Target: FliT, a flagellar protein from Gammaproteobacteria: MNASTGWEPQIKQFRLLSMEMLELAQAGEWETVTEWEVKRRVLLDELFQAPLPVEFAPLLKDAVEITLANDAQVQELARTEMNKLSDKLRALRQGRRALSAYHDS

Starting antibody, heavy and light variable domains, numbered sequentially along each chain: VH: EVQLVESGGGLVQPGGSLRLSCAASGFTYRYYKMHWVRQAPGKGLEWVAYILSNGGYSDYADSVKGRFTISADTSKNTAYLQMNSLRAEDTAVYYCARTPIGIDPNVIRGFEYWGQGTLVTVSS VL: DIQMTQSPSSLSASVGDRVTITCRASQDIYDDLAWYQQKPGKAPKLLIYSASSLQSGVPSRFSGSGSGTDFTLTISSLQPEDFATYYCQQDYSSPYTFGQGTKVEIK

Modelled complex:
Amino acid sequence: MNASTGWEPQIKQFRLLSMEMLELAQAGEWETVTEWEVKRRVLLDELFQAPLPVEFAPLLKDAVEITLANDAQVQELARTEMNKLSDKLRALRQGRRALSAYHDS
Amino acid sequence: EVQLVESGGGLVQPGGSLRLSCAASGFTYRYYKMHWVRQAPGKGLEWVAYILSNGGYSDYADSVKGRFTISADTSKNTAYLQMNSLRAEDTAVYYCARTPIGIDPNVIRGFEYWGQGTLVTVSS
Amino acid sequence: DIQMTQSPSSLSASVGDRVTITCRASQDIYDDLAWYQQKPGKAPKLLIYSASSLQSGVPSRFSGSGSGTDFTLTISSLQPEDFATYYCQQDYSSPYTFGQGTKVEIK
């Protein structure tokens, strides 16, 4: 972050990263979700290098609440995607066994 | 420079179908939303639908859900609005708009870019 | 869905007047609020984004304020070219709803 970035823009950026991660997960752009997660983690580390001014505590609290709710949805979408991949791997393994039986016969 | 061009409007009977196109150019963000917004004659603006540029997610206003389908052709940088089971109340000028997805504090979150609009008239 | 309610629906004012238009969201939308100007036969034009940020090329007599649920567009000194209809829009979550509009007429 450059020295001109204040608390309010940084807290807004944190909220927006979390909301965009959910939109990207809904679109199946999982590599980009990972990129946004890294950017969000760096931003959080920078935000907490100094004490939070009391006037921004409600704003940060709201951003954290949105983030936790959105992250729960992202995690559910990721679980669903992993289930689809497991089904595909099961089908591929069944096909491979059939090919191996053919070649061994 | 960003340009949006709507096409496909016209006169159609109730219960009919029409497909609108929104061709976009000059946009440099990897991810963006394509939106449709309509305005009935003498009435206000009504958001209709959006799609993410990769085609992977879309959402609709309740007034059109189940009748309209938004889609995208990423190779042509074009979004489509398929309108089925059209009703008289769907008569409107249809605008497309595009918004980037990004985390830069300088990214404008409002609808900065609008097309010229295309008129859809649903009448007997 | 987030409902956006504008007030007033219309107003008449003289050149030089201060004009205030309000917009209320049915839930907290933080500062995810845009204001548009629309003249007859034209597409809407973005005036204000993020509740209070002035879009490039928009005269400084336009300003936006508010956060949460209550928002205001102010024209500090109305000009003849400001005859138009004004809309607020939340861009927090889809459906990205508009207010019903405020028609500004110049006497």

The structures and outcomes below all come from a structure prediction model, and none has been checked by experiment.

## Heavy Y57L

This swap replaced a tyrosine in the second heavy-chain loop, CDR-H2, with leucine. With Y57L applied, binding to the target is presumably much reduced, so the starting design remained the current lead. In that lead, heavy Y57 lay against the target's Q26 and A27, a polar side chain next to a small greasy one. The model could not place the L57 mutant with confidence, so its new contacts can't be read. Leucine is greasy but has neither an aromatic ring nor a hydroxyl, and losing one or both probably hurt beside Q26.

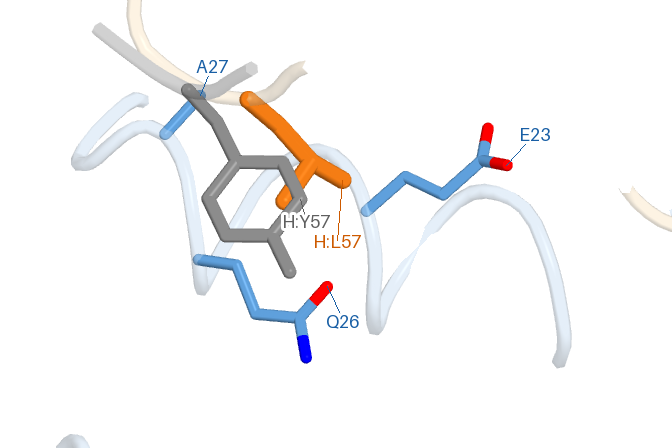
Close-up of heavy Y57L, with the old side chain in gray, the new one in orange and the target's E23, Q26 and A27 in blue. The close-ups each come from a single predicted structure, whose polar contacts are dashed; the text follows the consensus of the predictions, so the two can differ.

## Heavy G56A + heavy Y57F

Here two neighbors in CDR-H2 changed together: glycine 56 gained a methyl group, and tyrosine 57 lost only its hydroxyl. Seemingly, the double mutant's affinity for the target is far lower than that of the current lead, which stayed in place. Heavy G56 had made only slight contact with the target's Q26 and A27, while heavy Y57 packed against both. Again the model gave no trustworthy placement for the mutant. Phenylalanine keeps the ring, so the missing hydroxyl may matter, but the added methyl at 56 could equally be to blame. This pair can't separate them.

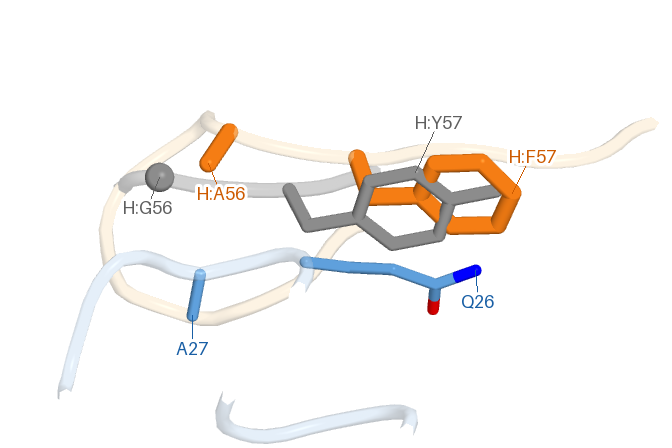
Close-up of heavy G56A and Y57F, with the target's Q26 and A27.

## Light Y30H

This swap moved to the first light-chain loop, CDR-L1, and traded a tyrosine for a smaller, more polar ring. The predicted outcome of Y30H for engagement of the target was no real change, and the lead was kept. Light Y30 had packed on the target's R15, D62 and I66. Histidine still packed on R15 and formed a hydrogen bond to D62, but its contact with I66 was gone. Across the interface, heavy N54 also stopped packing on the target's E29. A likely reading is that the new polar contact with D62 roughly paid for the lost packing.

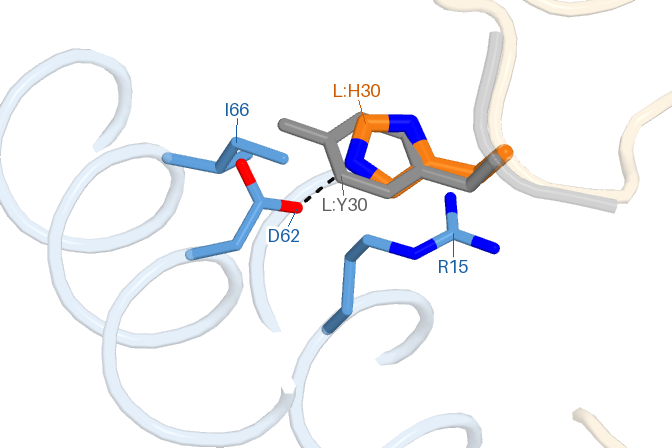
Close-up of light Y30H, with the target's R15, D62 and I66.

## Heavy Y31I

In the first heavy-chain loop, CDR-H1, a large polar aromatic gave way to a compact greasy side chain. The Y31I form of the binder is predicted to grip the target more tightly, and it became the current lead. Heavy Y31 had packed on the target's L24, E29 and T32 and hydrogen-bonded to the last two. I31 kept only the packing on L24 and E29.

The antibody also shifted on the target. Heavy K33 and I101 now packed on E23, and L52 on Q26, while heavy N54 lost its contacts with E29 and heavy I103 lost its backbone hydrogen bond to Q13. Isoleucine suits greasy L24, but the local contacts alone don't explain the gain. The shifted pose may account for part of it.

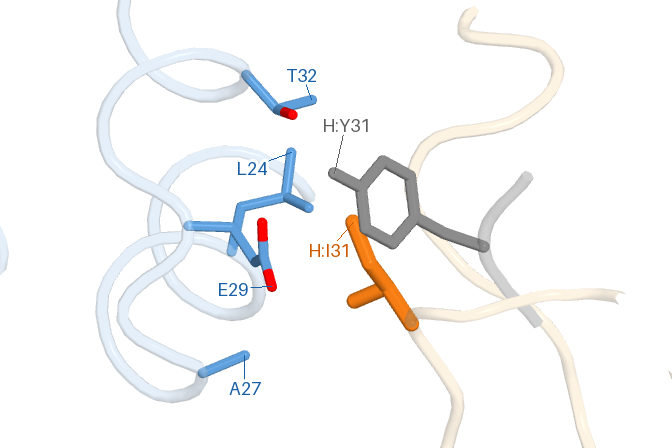
Close-up of heavy Y31I, with the target's L24, A27, E29 and T32.

## Heavy N106Y + light S50Y

Two small polar residues became tyrosines, one in the third heavy-chain loop, CDR-H3, and one in the second light-chain loop, CDR-L2. With N106Y + S50Y applied, binding to the target is presumably reduced, and the lead was unchanged. Heavy N106 had both packed on the target's Q13 and hydrogen-bonded to it; Y106 kept only the packing. Light S50 had hardly met the target's K12, whereas Y50 packed on K12 and L16. So one site lost a polar contact while the other gained surface. The lost hydrogen bond is a plausible cost, but the two swaps were never tried apart.

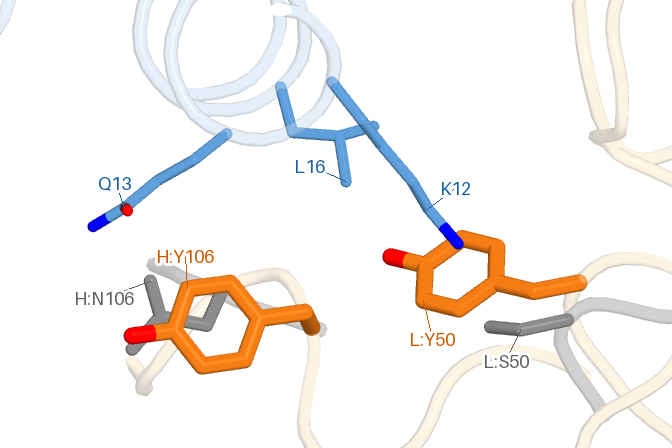
Close-up of heavy N106Y and light S50Y, with the target's K12, Q13 and L16.

## Heavy N54S

This CDR-H2 swap shortened a polar side chain while keeping it polar. Seemingly, the N54S mutant's affinity for the target is about the same as that of the current lead, which was retained. Heavy N54 had packed on the target's A27 and used its side chain to hydrogen-bond to A27's backbone. S54 still packed on A27 but no longer made that bond. The model therefore seems to place little weight on this one hydrogen bond, at least in this pose.

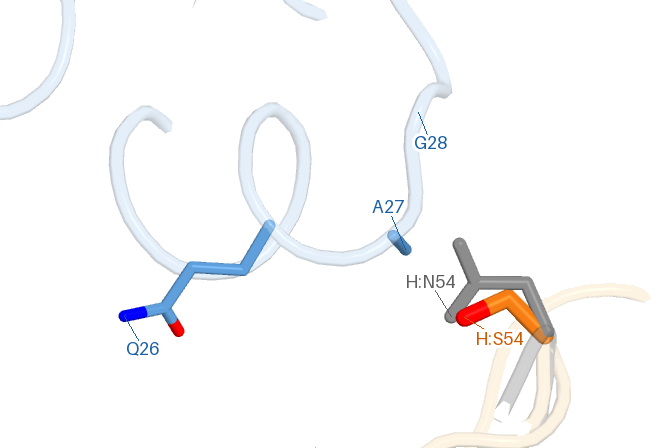
Close-up of heavy N54S, with the target's Q26, A27 and G28.

## Heavy I108L

Isoleucine and leucine have the same atoms, branched differently, so this CDR-H3 swap changed shape and not greasiness. The predicted outcome of I108L for engagement of the target was a loss, and the lead stayed put. Heavy I108 had packed on the target's L16; L108 held no lasting contact with the target at all. Heavy I31 also let go of L24. Since the chemistry is so similar, the shape of the side chain is the likeliest cause.

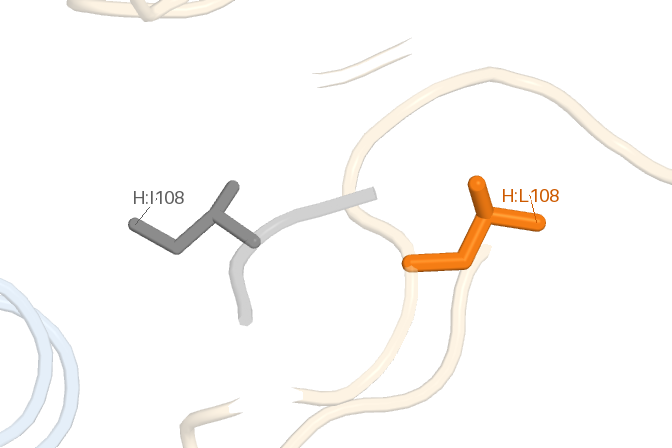
Close-up of heavy I108L, with the old binder laid onto the new pose and no target residue close enough to be drawn.

## Heavy I101R

This swap put a long, positively charged side chain at a greasy position in CDR-H3, close to two of the target's glutamates. The I101R form of the binder is predicted to grip the target far less tightly, so the lead held. Heavy I101 had packed on the target's E20, E23 and L24. R101 did form a salt bridge with E20, but its packing on E23 and L24 disappeared. Nearby, heavy K33 lost its packing on E23, and heavy L52 lost Q26 and A27 while picking up E23. The new charge pairing apparently could not make up for the lost greasy packing.

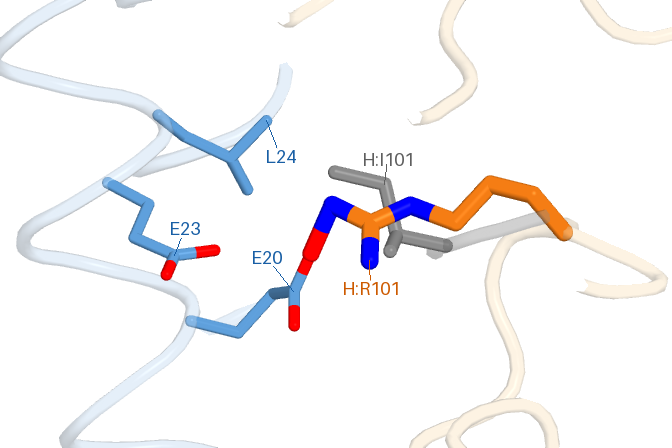
Close-up of heavy I101R, with the old binder laid onto the new pose and the target's E20, E23 and L24.

## Light Y92P

In the third light-chain loop, CDR-L3, a large aromatic was exchanged for compact, rigid proline. With Y92P applied, binding to the target is presumably reduced, and the lead was not replaced. Light Y92 had packed on the target's M19, while P92 packed on L16 instead. Both target residues are greasy, so the character of the contact survived. Proline offers less surface than tyrosine and no aromatic ring, which probably weakened it.

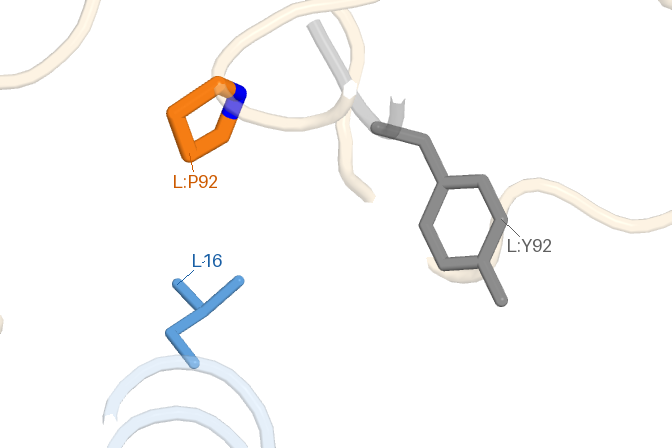
Close-up of light Y92P, with the old binder laid onto the new pose and the target's L16.

## Heavy K33R

This CDR-H1 swap kept the positive charge but changed the group carrying it. Seemingly, the K33R mutant's affinity for the target is higher than that of the current lead, and it took over that role. Heavy K33 had packed on the target's E23 and paired with its charge. R33 kept both contacts and added a salt bridge with E20.

The pose shifted as well. Heavy R30 moved its salt bridge from the target's E29 to E35, heavy I31 regained packing on T32, and heavy Y50 formed a hydrogen bond to E23. Heavy L52 lost Q26, and heavy N54 lost its packing on A27. Arginine's broad charged group can readily serve two acids at once, which fits this spot between E20 and E23.

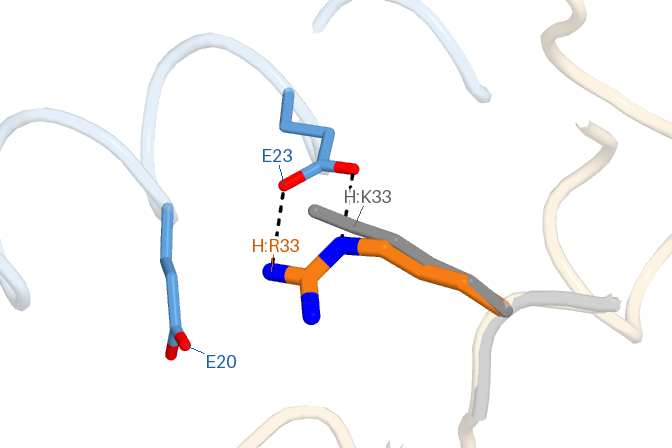
Close-up of heavy K33R, with the old binder laid onto the new pose and the target's E20 and E23.

## Light D31N + light D32S

Two neighboring acids in CDR-L1 were replaced by uncharged polar residues. The predicted outcome of D31N + D32S for engagement of the target was a large loss, and the lead was carried on unchanged. Light D31 had packed on the target's K12 and formed salt bridges with K12 and R15; light D32 had also paired with R15. Afterward N31 only packed on K12, and S32 had just a hydrogen bond to R15. Removing negative charge opposite two basic residues is the natural explanation, though the pair doesn't show which aspartate matters more.

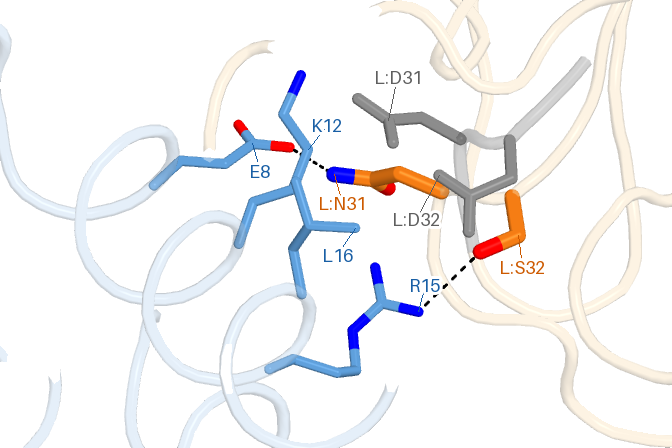
Close-up of light D31N and D32S, with the target's E8, K12, R15 and L16.

## Heavy G56R + heavy I101F

This mutant gave CDR-H2 a long charged side chain in place of glycine and gave CDR-H3 a larger greasy one in place of isoleucine. The G56R + I101F form of the binder is predicted to grip the target more tightly, and it became the current lead. Heavy G56 had hardly met the target's Q26 and A27. R56 packed on A27 and G28 and hydrogen-bonded to the backbone of both. Heavy I101 had by then been packing only on E20, while F101 covered E20, E23 and L24. Heavy Y57 also gained a hydrogen bond to Q26. Both sites gained contact, so either swap, or both, could be behind the improvement.

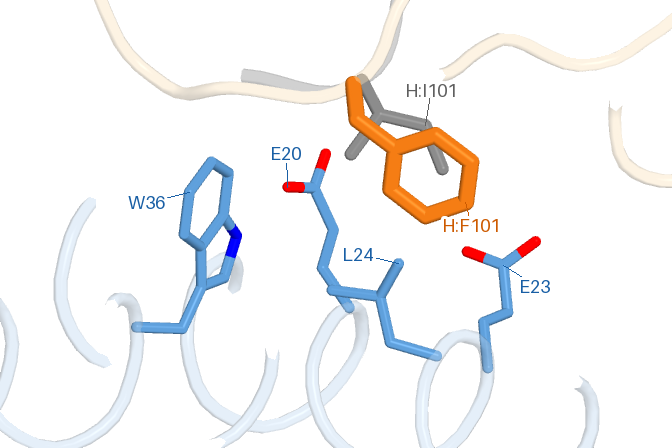
Close-up of heavy I101F, with the target's E20, E23, L24 and W36.

## Heavy Y50W + heavy Y57I

Two CDR-H2 tyrosines changed here, one to a larger aromatic and one to a branched greasy residue. With Y50W + Y57I applied, binding to the target is presumably much reduced, and the lead stood. Heavy Y50 had hydrogen-bonded to the target's E23, which W50 only grazed. Heavy Y57 had packed on Q26 and A27 and hydrogen-bonded to Q26; I57 packed on L24 and A27 instead. Heavy R56 gained a salt bridge with E29, but heavy I31 lost L24 and E29. Losing two polar contacts probably hurt, in shares that can't be told apart.

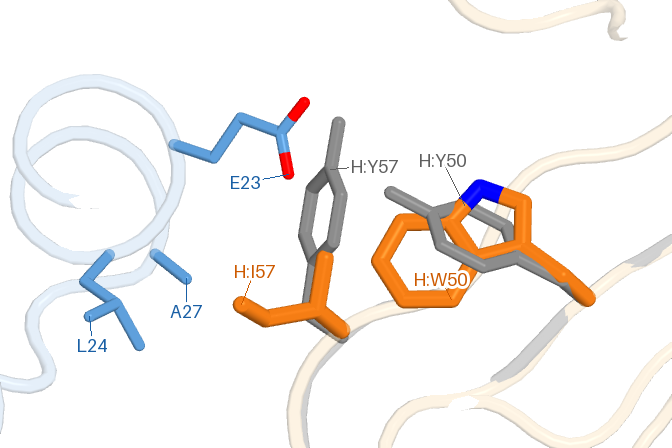
Close-up of heavy Y50W and Y57I, with the old binder laid onto the new pose and the target's E23, L24 and A27.

## Heavy L52Y

This swap put a bulky polar aromatic at a greasy CDR-H2 position. Seemingly, the L52Y mutant's affinity for the target is far lower than that of the current lead, which was kept. At the site itself nothing was lost: Y52 still packed on the target's E23 and A27, as L52 had, and added a hydrogen bond to E23. The losses came elsewhere as the pose shifted. Heavy R30 gave up its contacts with T32 and E35, and heavy I31 came off L24. Tyrosine's extra size may have pushed the neighboring loop away.

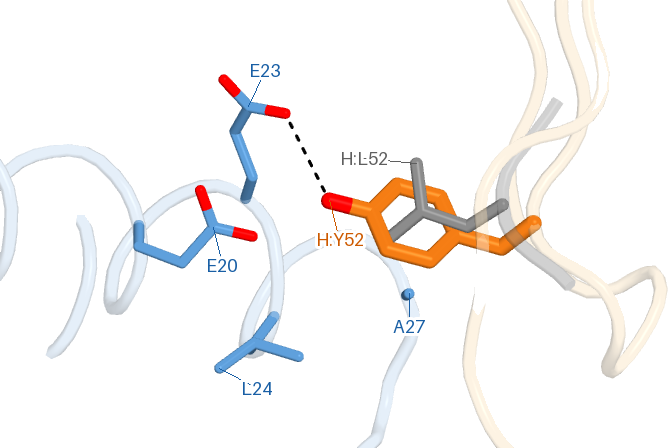
Close-up of heavy L52Y, with the target's E20, E23, L24 and A27.

## Heavy I31F + heavy Y57L

One swap put an aromatic back at position 31 in CDR-H1; the other brought leucine back to position 57 in CDR-H2. The predicted outcome of I31F + Y57L for engagement of the target was a loss, and the lead was untouched. Heavy I31 had packed on the target's L24, E29 and T32, but F31 missed L24. L57 kept the packing on Q26 and A27 and added E23, yet lost the hydrogen bond to Q26. Heavy L52 also left A27. Y57L had looked costly alone in the starting design, so it may well contribute here; the share due to I31F is unknown.

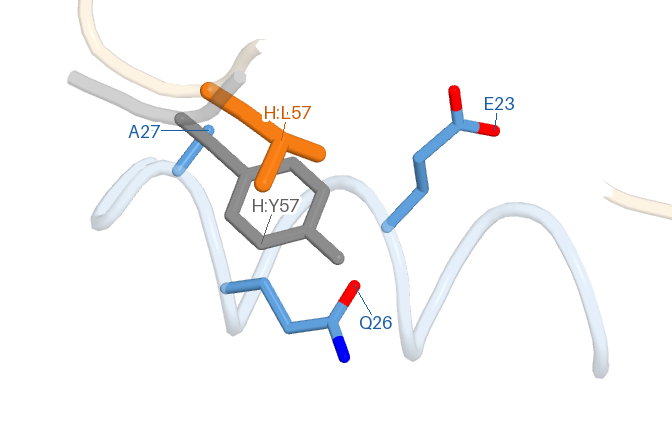
Close-up of heavy Y57L, with the target's E23, Q26 and A27.

## Heavy Y57H + heavy G102Y

This mutant tried a smaller polar ring at position 57 and a large aromatic in place of a CDR-H3 glycine. The Y57H + G102Y form of the binder is predicted to grip the target just as tightly, so the lead did not change. H57 reproduced every contact of heavy Y57: packing on the target's Q26 and A27, and the hydrogen bond to Q26. Y102 kept the backbone hydrogen bond to E20 that G102 had made, and its ring packed on Q13 and L16. In exchange, heavy I103 lost Q13 and L17 and gained W36. The new packing and the lost packing seem to have roughly cancelled out.

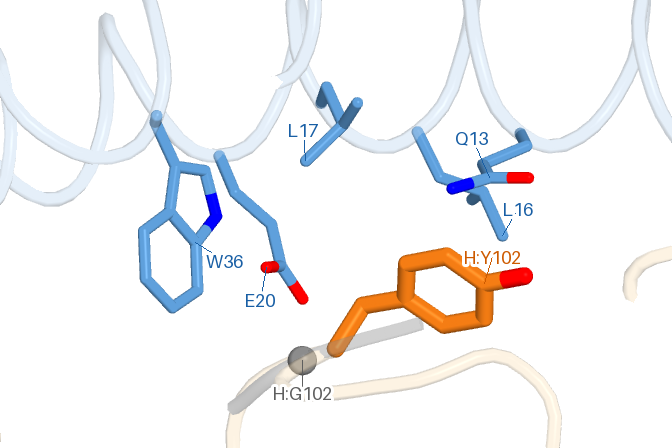
Close-up of heavy G102Y, with the target's Q13, L16, L17, E20 and W36.

## The final design

The best design overall is the G56R + I101F mutant, which also carries Y31I and K33R. All four changes are in the heavy chain, and it is predicted to bind far better than the starting antibody.

Final antibody, heavy and light variable domains: VH: EVQLVESGGGLVQPGGSLRLSCAASGFTYRIYRMHWVRQAPGKGLEWVAYILSNGRYSDYADSVKGRFTISADTSKNTAYLQMNSLRAEDTAVYYCARTPFGIDPNVIRGFEYWGQGTLVTVSS VL: DIQMTQSPSSLSASVGDRVTITCRASQDIYDDLAWYQQKPGKAPKLLIYSASSLQSGVPSRFSGSGSGTDFTLTISSLQPEDFATYYCQQDYSSPYTFGQGTKVEIK

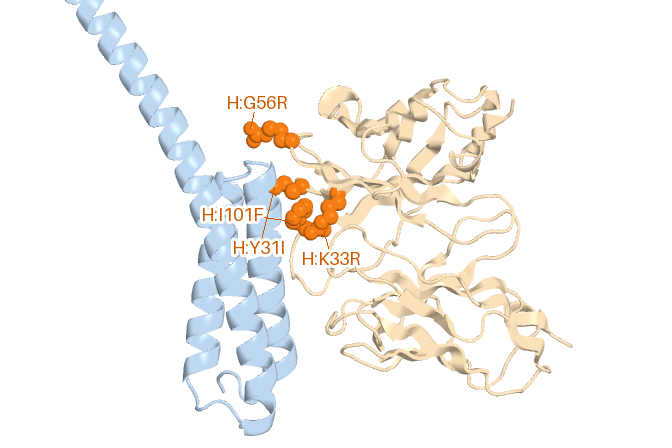
The whole final complex, with the target in pale blue, the binder in pale orange and the side chains that differ from the start as orange spheres.

## What this target wants from a binder

The predictions favor a binder that matches charge at two places and fills the space between with well-shaped greasy side chains. Facing the target's E20 and E23, heavy position 33 favors arginine over lysine. Facing K12 and R15, light positions 31 and 32 favor aspartates; neutralizing both together looked very costly.

Charge is not welcome everywhere near those glutamates. Heavy 101 favors a greasy residue that covers E20, E23 and L24. Arginine failed there in the model, while phenylalanine did well alongside G56R. Heavy 31 favors isoleucine over tyrosine, and phenylalanine did no better in a pair. Heavy 52 favors leucine over tyrosine, and heavy 108 favors isoleucine over leucine, so shape counts as well as greasiness.

Heavy 57 favors a ring that can also hydrogen-bond, next to Q26 and A27. Every mutant with leucine, isoleucine or phenylalanine there was predicted to be worse, though only leucine was tried alone; histidine held level in a pair. Next door, arginine at 56 is promising for its reach to the backbone of A27 and G28, but its benefit was never separated from that of F101. Light 92 favors tyrosine over proline.

Some positions look forgiving: heavy 54 accepted serine, and light 30 accepted histidine. The main things to avoid are stripping the light chain's acids, trading greasy packing for a lone salt bridge at heavy 101, and adding bulk at heavy 52 that disturbs contacts elsewhere.